User: The target is a Rieske domain-containing protein from Halobacteria: MSTENRSNTGEAKHILCDDHDLWADEIRFFDVGGDKIMVWRDKEADLHAYTAMCPHQNRDLEETGERESFCGVHDDDKVMTCAAHSWEFDLETGEGLNPSGPELEEYEIGIEDEQIYVVMEDDGE

The starting minibinder is: PNLSKEERKKLYFKLSPILMKVKRIGERIVREMKKAGFSPEVVKKFDDEMEEIIEREREFLKFLLL

Where do they meet?

Reply: Two binder helices surround the target's Trp23 and reach its His20, with acidic target residues such as Asp19, Asp25 and Glu26 nearby. All structures and binding effects here are computed, with no experimental measurement. Each candidate carries swaps in the binder and is compared with the parent sequence, the best design so far.

User: Phe13 rests on target Ala24, Arg41 and Ala45, while Arg24 pairs with target Asp25 and Asp77. Does swapping phenylalanine 13 to tyrosine and arginine 24 to glutamate outperform the parent?

Reply: No, it is predicted to underperform badly, with no reliable placement. Glutamate probably repels those aspartates, though tyrosine may contribute.

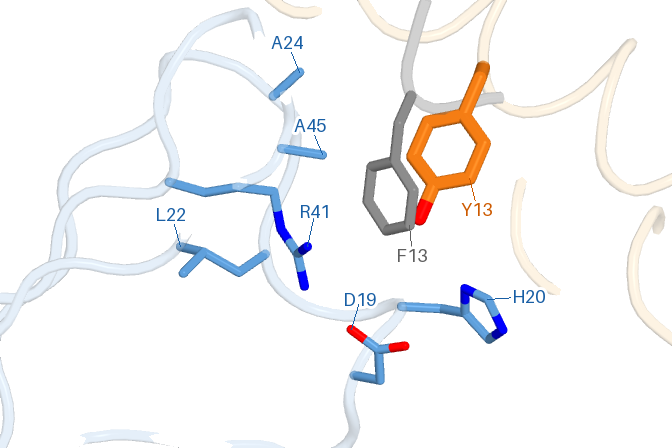
Phenylalanine 13 to tyrosine near Ala24, Arg41 and Ala45, with the old side chain gray, the new orange and target residues blue. Only one of the repeated predictions is pictured each time, with dashes for its possible hydrogen bonds; only those that persist from model to model count as bonds in the text.

User: Leu19 touches target Trp23; Arg28 and Arg31 pair with target Glu68. Would leucine 19 to phenylalanine, arginine 28 to tryptophan and arginine 31 to serine hold more firmly?

Reply: Less firmly, in the prediction, and the docking is uncertain. Lost charge pairing or added bulk could be responsible.

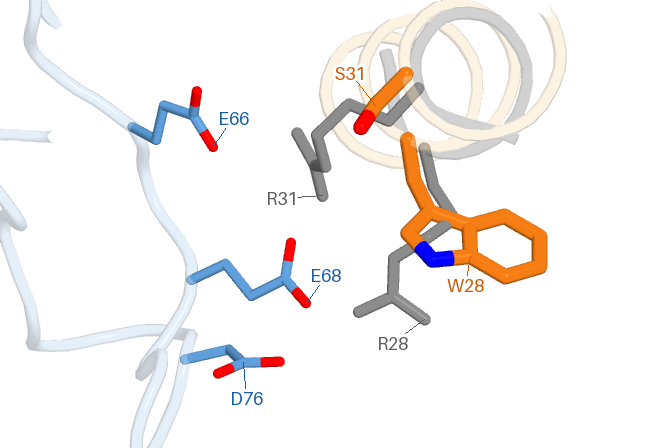
Arginine 28 to tryptophan and arginine 31 to serine, overlaid on the parent pose near Glu66 and Glu68.

User: Ser16 touches target Trp23 and hydrogen-bonds to the target's Ala24 backbone. Predict the consequence of serine 16 to aspartate, with arginine 24 to glutamate at the aspartate pair.

Reply: Weaker engagement is expected, without a dependable pose. Both swaps bring negative charge toward an acidic surface, a likely mismatch.

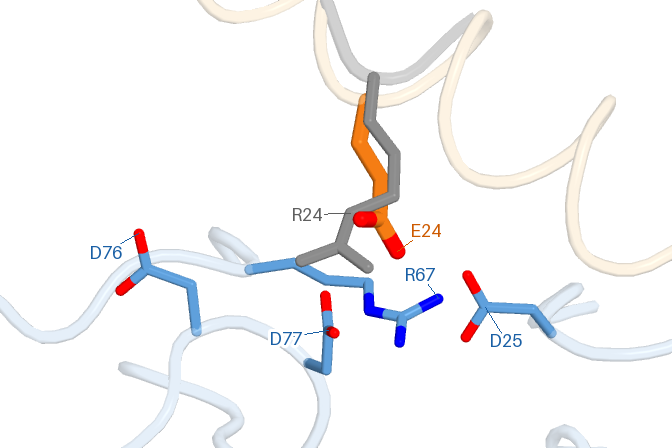
Arginine 24 to glutamate, overlaid on the parent pose near Asp25 and Asp77.

User: Lys9 pairs with target Asp19, Leu19 meets target Trp23, and Leu65 meets target His20. How do lysine 9 to methionine, leucine 19 to phenylalanine and leucine 65 to tyrosine affect the favourability of binding?

Reply: Predicted favourability goes down, and placement is unclear. Methionine cannot form the salt bridge, and the rings may crowd the interface.

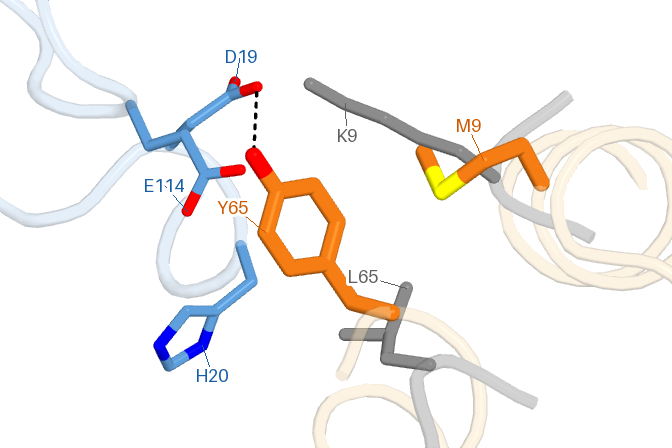
Lysine 9 to methionine and leucine 65 to tyrosine near Asp19 and His20.

User: Arg58 engages the target's Asp21 backbone, Trp23 and Glu26; Lys62 and Leu65 lean on its His20. What is the net effect of arginine 58 to leucine, lysine 62 to glutamine and leucine 65 to serine?

Reply: A large predicted loss, with no trustworthy pose. The second helix probably gives up both charge attraction and packing.

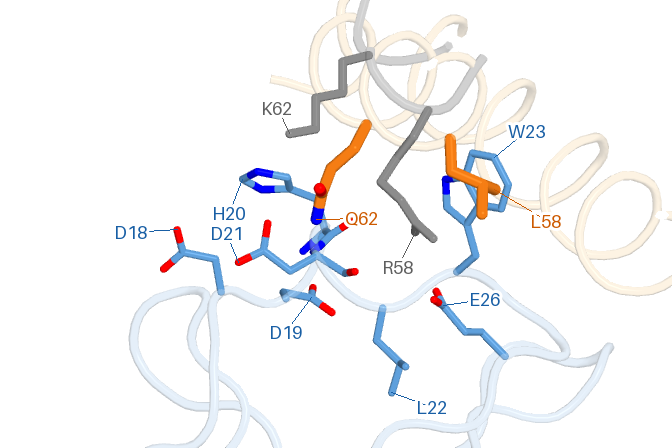
Arginine 58 to leucine and lysine 62 to glutamine, overlaid on the parent pose near His20, Trp23 and Glu26.

User: Lys9 forms that salt bridge with target Asp19. Does lysine 9 to arginine outperform the parent?

Reply: Yes, in the prediction, so it becomes the parent. Arg9 keeps the bridge despite nearby target Arg41. Binder Lys5 now pairs with target Glu114, and binder Phe13 reaches Asp19. Arginine's broad, charged tip may seat this end better.

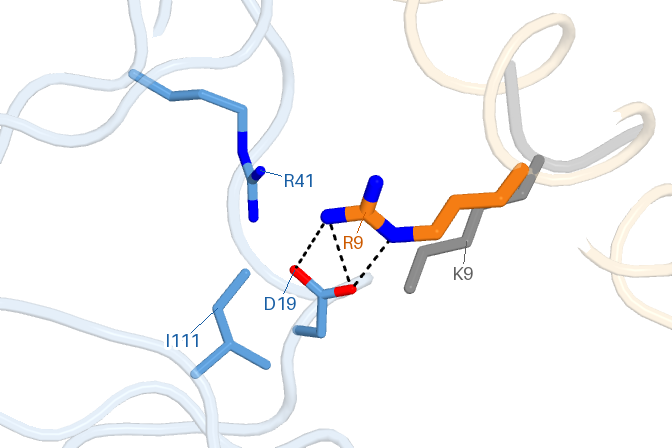
Lysine 9 to arginine near Asp19 and Arg41.

User: Pro1 has no stable target contact, and Glu57 only grazes target Trp23. Would proline 1 to asparagine with glutamate 57 to alanine hold more firmly?

Reply: More firmly, as modelled, and both carry forward. Their own contacts are unchanged, but binder Lys23 pairs with target Glu26, and Leu66 replaces Leu65 against target His20. Shedding negative charge may help, though neither swap is isolated.

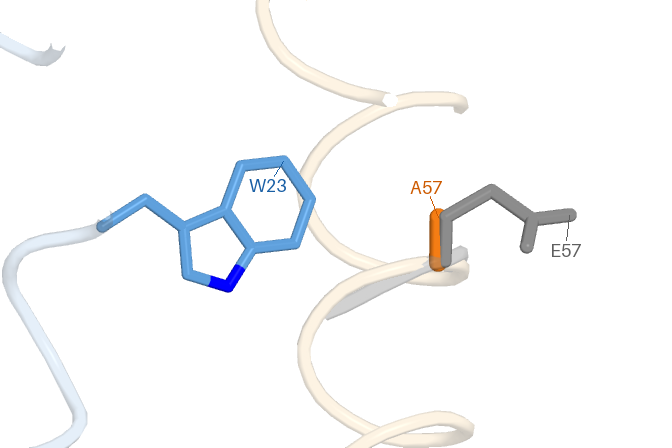
Glutamate 57 to alanine near Trp23.

User: Leu19 lies against target Trp23. What do you expect from leucine 19 to alanine?

Reply: Probably no change in engagement, so the parent stays. Alanine still touches the ring, suggesting that leucine's extra carbons add little.

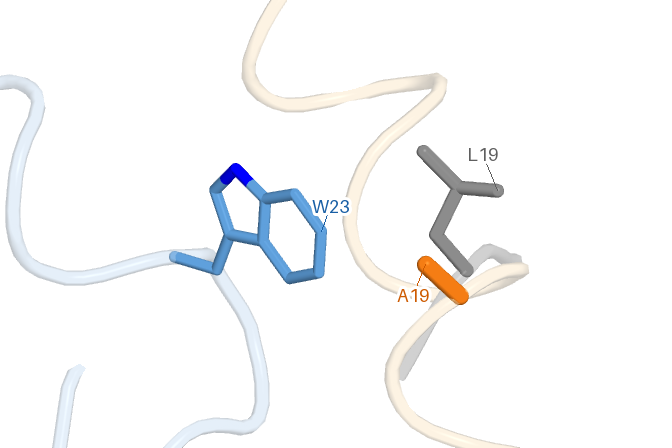
Leucine 19 to alanine beside Trp23.

User: Pro17 sits against target Ala24. How does proline 17 to alanine affect favourability?

Reply: Computed favourability goes up, making this the parent. Ala17 only brushes Ala24. Binder Leu65 regains target His20, while binder Lys23 and Arg31 lose target Glu26 and Glu66, respectively. The likely benefit is a steadier helix, since alanine supplies the backbone hydrogen bond that proline cannot.

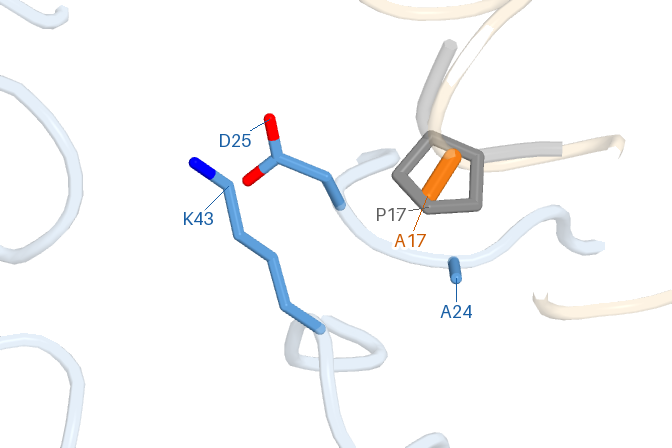
Proline 17 to alanine near Ala24 and Asp25.

User: Phe13 now covers target Asp19, Arg41 and Ala45. What is the net effect of phenylalanine 13 to leucine?

Reply: A predicted loss. Leucine retains only Arg41, and binder Arg24 ends up near the like-charged target Lys43, although binder Lys62 gains a bridge to target Asp21. The flat ring apparently spans this patch better.

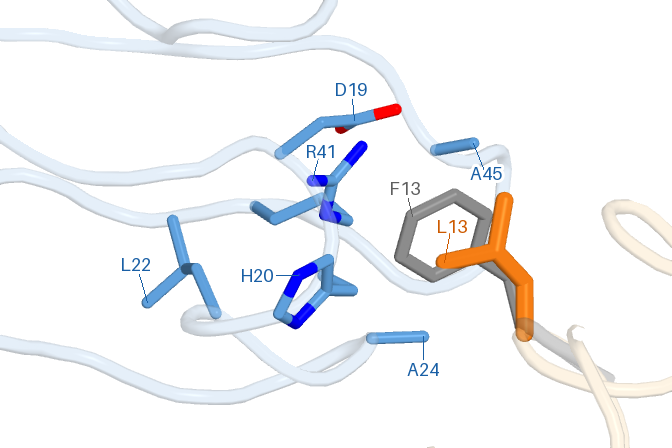
Phenylalanine 13 to leucine near Asp19, Arg41 and Ala45.

User: Leu19 still contacts target Trp23. Does leucine 19 to alanine outperform this newer parent?

Reply: No, they are predicted to perform alike, and the parent stands. The Trp23 contact again survives with just a methyl group.

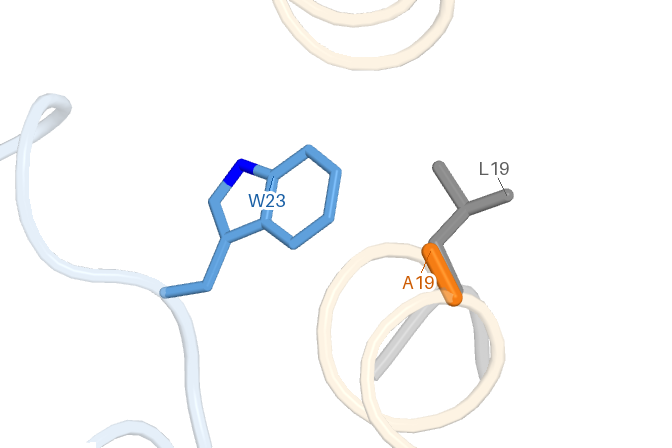
Leucine 19 to alanine next to Trp23.

User: Ser16 nestles against the target's Trp23 and Ala24 backbone. Would serine 16 to aspartate alone hold more firmly?

Reply: Far less firmly, by prediction. Aspartate keeps those contacts, but the binder shifts. Its Tyr12 loses hydrogen bonds to target His20 and Trp23, and its Lys5 leaves target Glu114. New bonds from Arg24 and Arg58 to the target backbone do not compensate. This close-packed spot probably tolerates a carboxylate poorly.

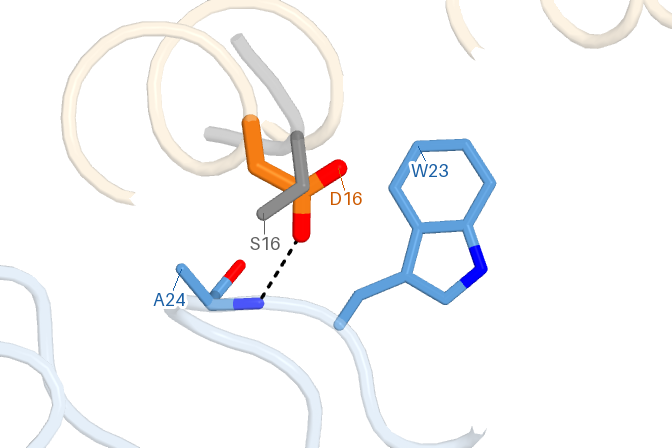
Serine 16 to aspartate beside Trp23 and Ala24.

User: Met50 makes no lasting target contact. Predict the consequence of methionine 50 to phenylalanine.

Reply: Probably no change in engagement, and it is not kept. The ring also stays clear of the target.

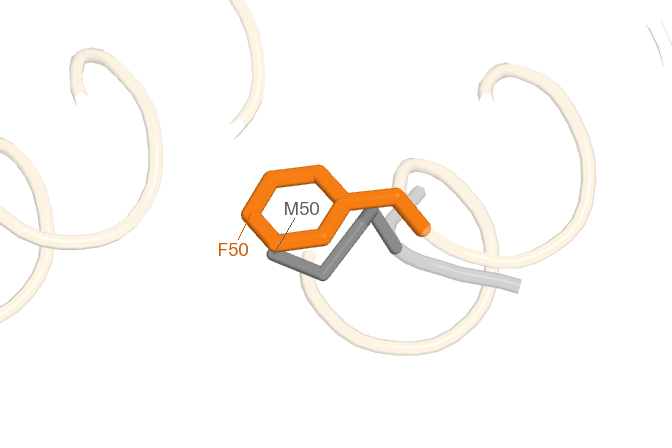
Methionine 50 to phenylalanine, with no target residue close enough to draw.

User: Ser16 meets target Trp23 and Ala24, Met20 spans target Trp23, Asp25 and Glu26, and Lys62 touches target His20. How does favourability respond to serine 16 to glutamate, methionine 20 to lysine and lysine 62 to tyrosine?

Reply: Predicted favourability falls sharply, leaving no credible pose. Charges beside the tryptophan may be costly to bury, but the blame cannot be divided.

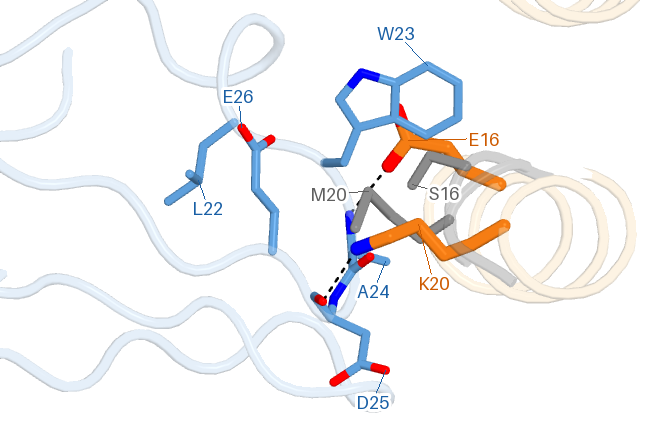
Serine 16 to glutamate and methionine 20 to lysine near Trp23, Ala24 and Glu26.

User: Arg9 pairs with target Asp19, and Arg58 with target Glu26. What is the net effect of arginine 9 to glutamate and arginine 58 to glutamine?

Reply: A large computed loss. Glu9 hydrogen-bonds to target His20 but faces Asp19's like charge, and Gln58 retains only target Trp23. Binder Tyr12, Phe13 and Leu61 also lose packing. The missing salt bridges probably loosen both helices.

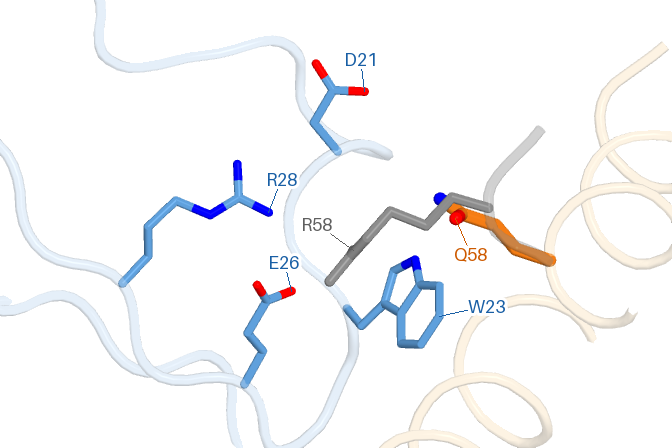
Arginine 58 to glutamine near Asp21, Trp23 and Glu26.

User: Tyr12 packs against and hydrogen-bonds to target His20 and Trp23, which Lys62 and Met20 respectively also touch. Does tyrosine 12 to tryptophan, with methionine 20 to lysine and lysine 62 to glutamate, outperform the parent?

Reply: No, it is predicted to do far worse, and its position is unresolved. Tryptophan lacks tyrosine's hydroxyl, and either charge change could add to the damage.

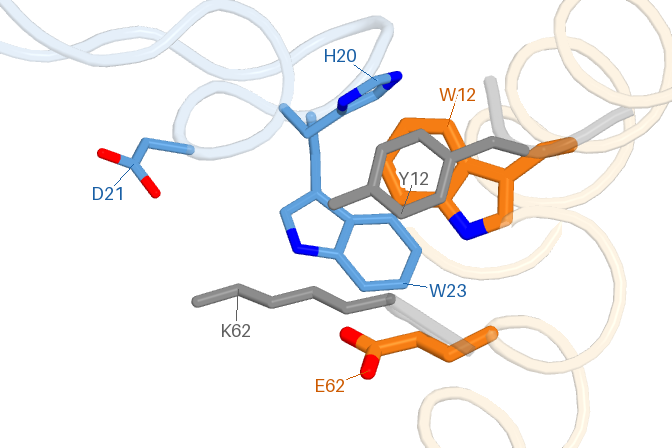
Tyrosine 12 to tryptophan and lysine 62 to glutamate near His20, Asp21 and Trp23.

User: Arg9 bridges to target Asp19, while Met20 and Leu61 flank target Trp23. Would arginine 9 to lysine, methionine 20 to arginine and leucine 61 to tyrosine hold more firmly?

Reply: Much less firmly, as modelled, with no convincing arrangement. Disturbed packing around Trp23 is plausible, and lysine also reverses an earlier gain.

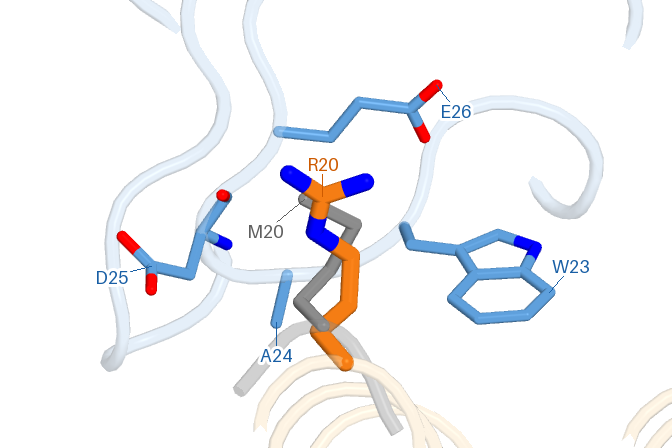
Methionine 20 to arginine near Trp23, Asp25 and Glu26.

User: Ile18 and Ile25 make no persistent target contact, and Leu19 touches target Trp23. What follows from isoleucine 18 to glutamate, leucine 19 to alanine and isoleucine 25 to alanine?

Reply: Stronger engagement is predicted, and this becomes the parent. The contacts are unchanged and do not explain it. Ala19 alone was neutral, so replacing the branched isoleucines with better helix formers may matter.

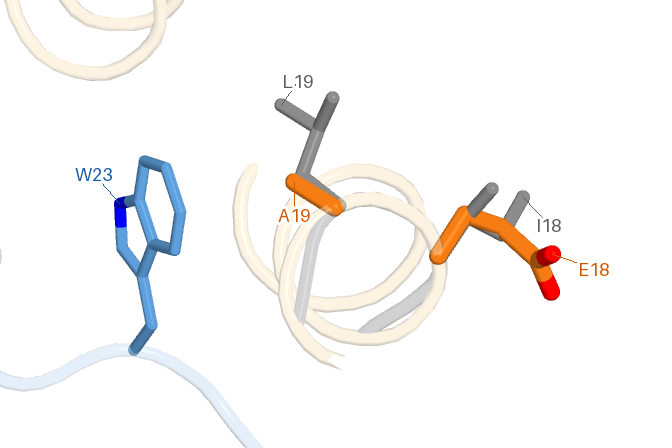
Isoleucine 18 to glutamate and leucine 19 to alanine, with Trp23.

User: Arg9 pairs with target Asp19, and Arg24 with target Asp25 and Asp77. How do arginine 9 to lysine and arginine 24 to glutamate affect favourability?

Reply: It is predicted to go down, so the parent stays. Lys9 keeps its bridge, whereas Glu24 loses its bridges and sits near Asp25. Repulsion is a likely cause, though lysine may share responsibility.

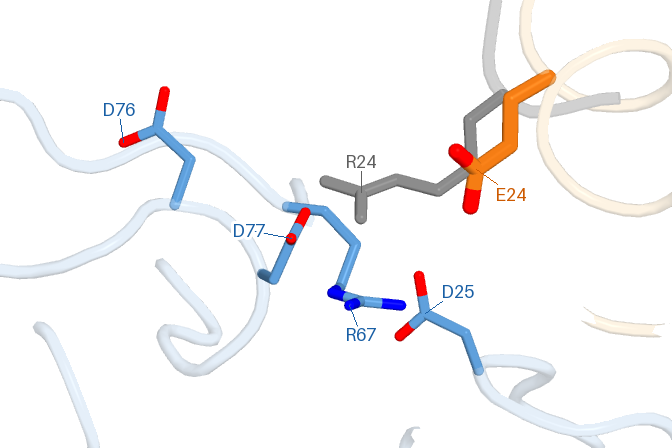
Arginine 24 to glutamate near Asp25 and Asp77.

User: Which design is best overall?

Reply: The parent carrying Asn1, Arg9, Ala17, Glu18, Ala19, Ala25 and Ala57, predicted to bind far better than the start: NNLSKEERRKLYFKLSAEAMKVKRAGERIVREMKKAGFSPEVVKKFDDEMEEIIERAREFLKFLLL

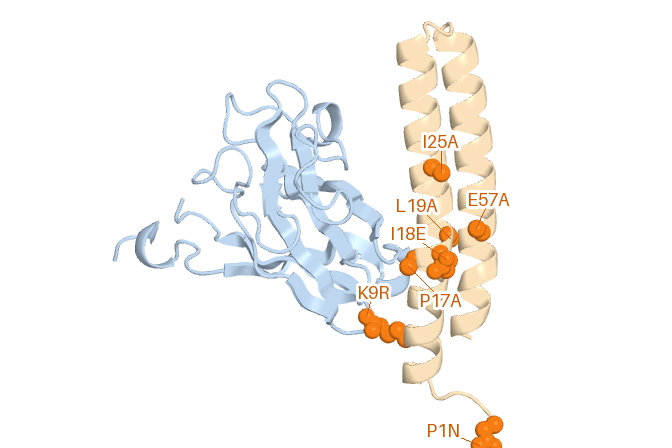
The final complex, with the target pale blue, the binder pale orange and changed side chains as orange spheres.

User: What does this target want from a binder?

Reply: The predictions favor enclosing its Trp23 with binder Tyr12, a small neutral Ser16, and nonpolar Met20, Ile54 and Leu61. Binder Phe13 covers the target's Arg41 and Ala45, while Lys62 and Leu65 meet its His20. Positive binder residues suit the acidic rim: Arg9 for Asp19, Arg24 for Asp25 and Asp77, Arg58 for Glu26, and Arg31 for Glu68. Alanine is preferred to proline at binder position 17 and suffices at 19.

The clearest things to avoid are aspartate at 16 and leucine at 13. Acids at 9 or 24, positive charge at 20 and loss of Arg58 also look unfavourable, though that evidence comes only from combined swaps.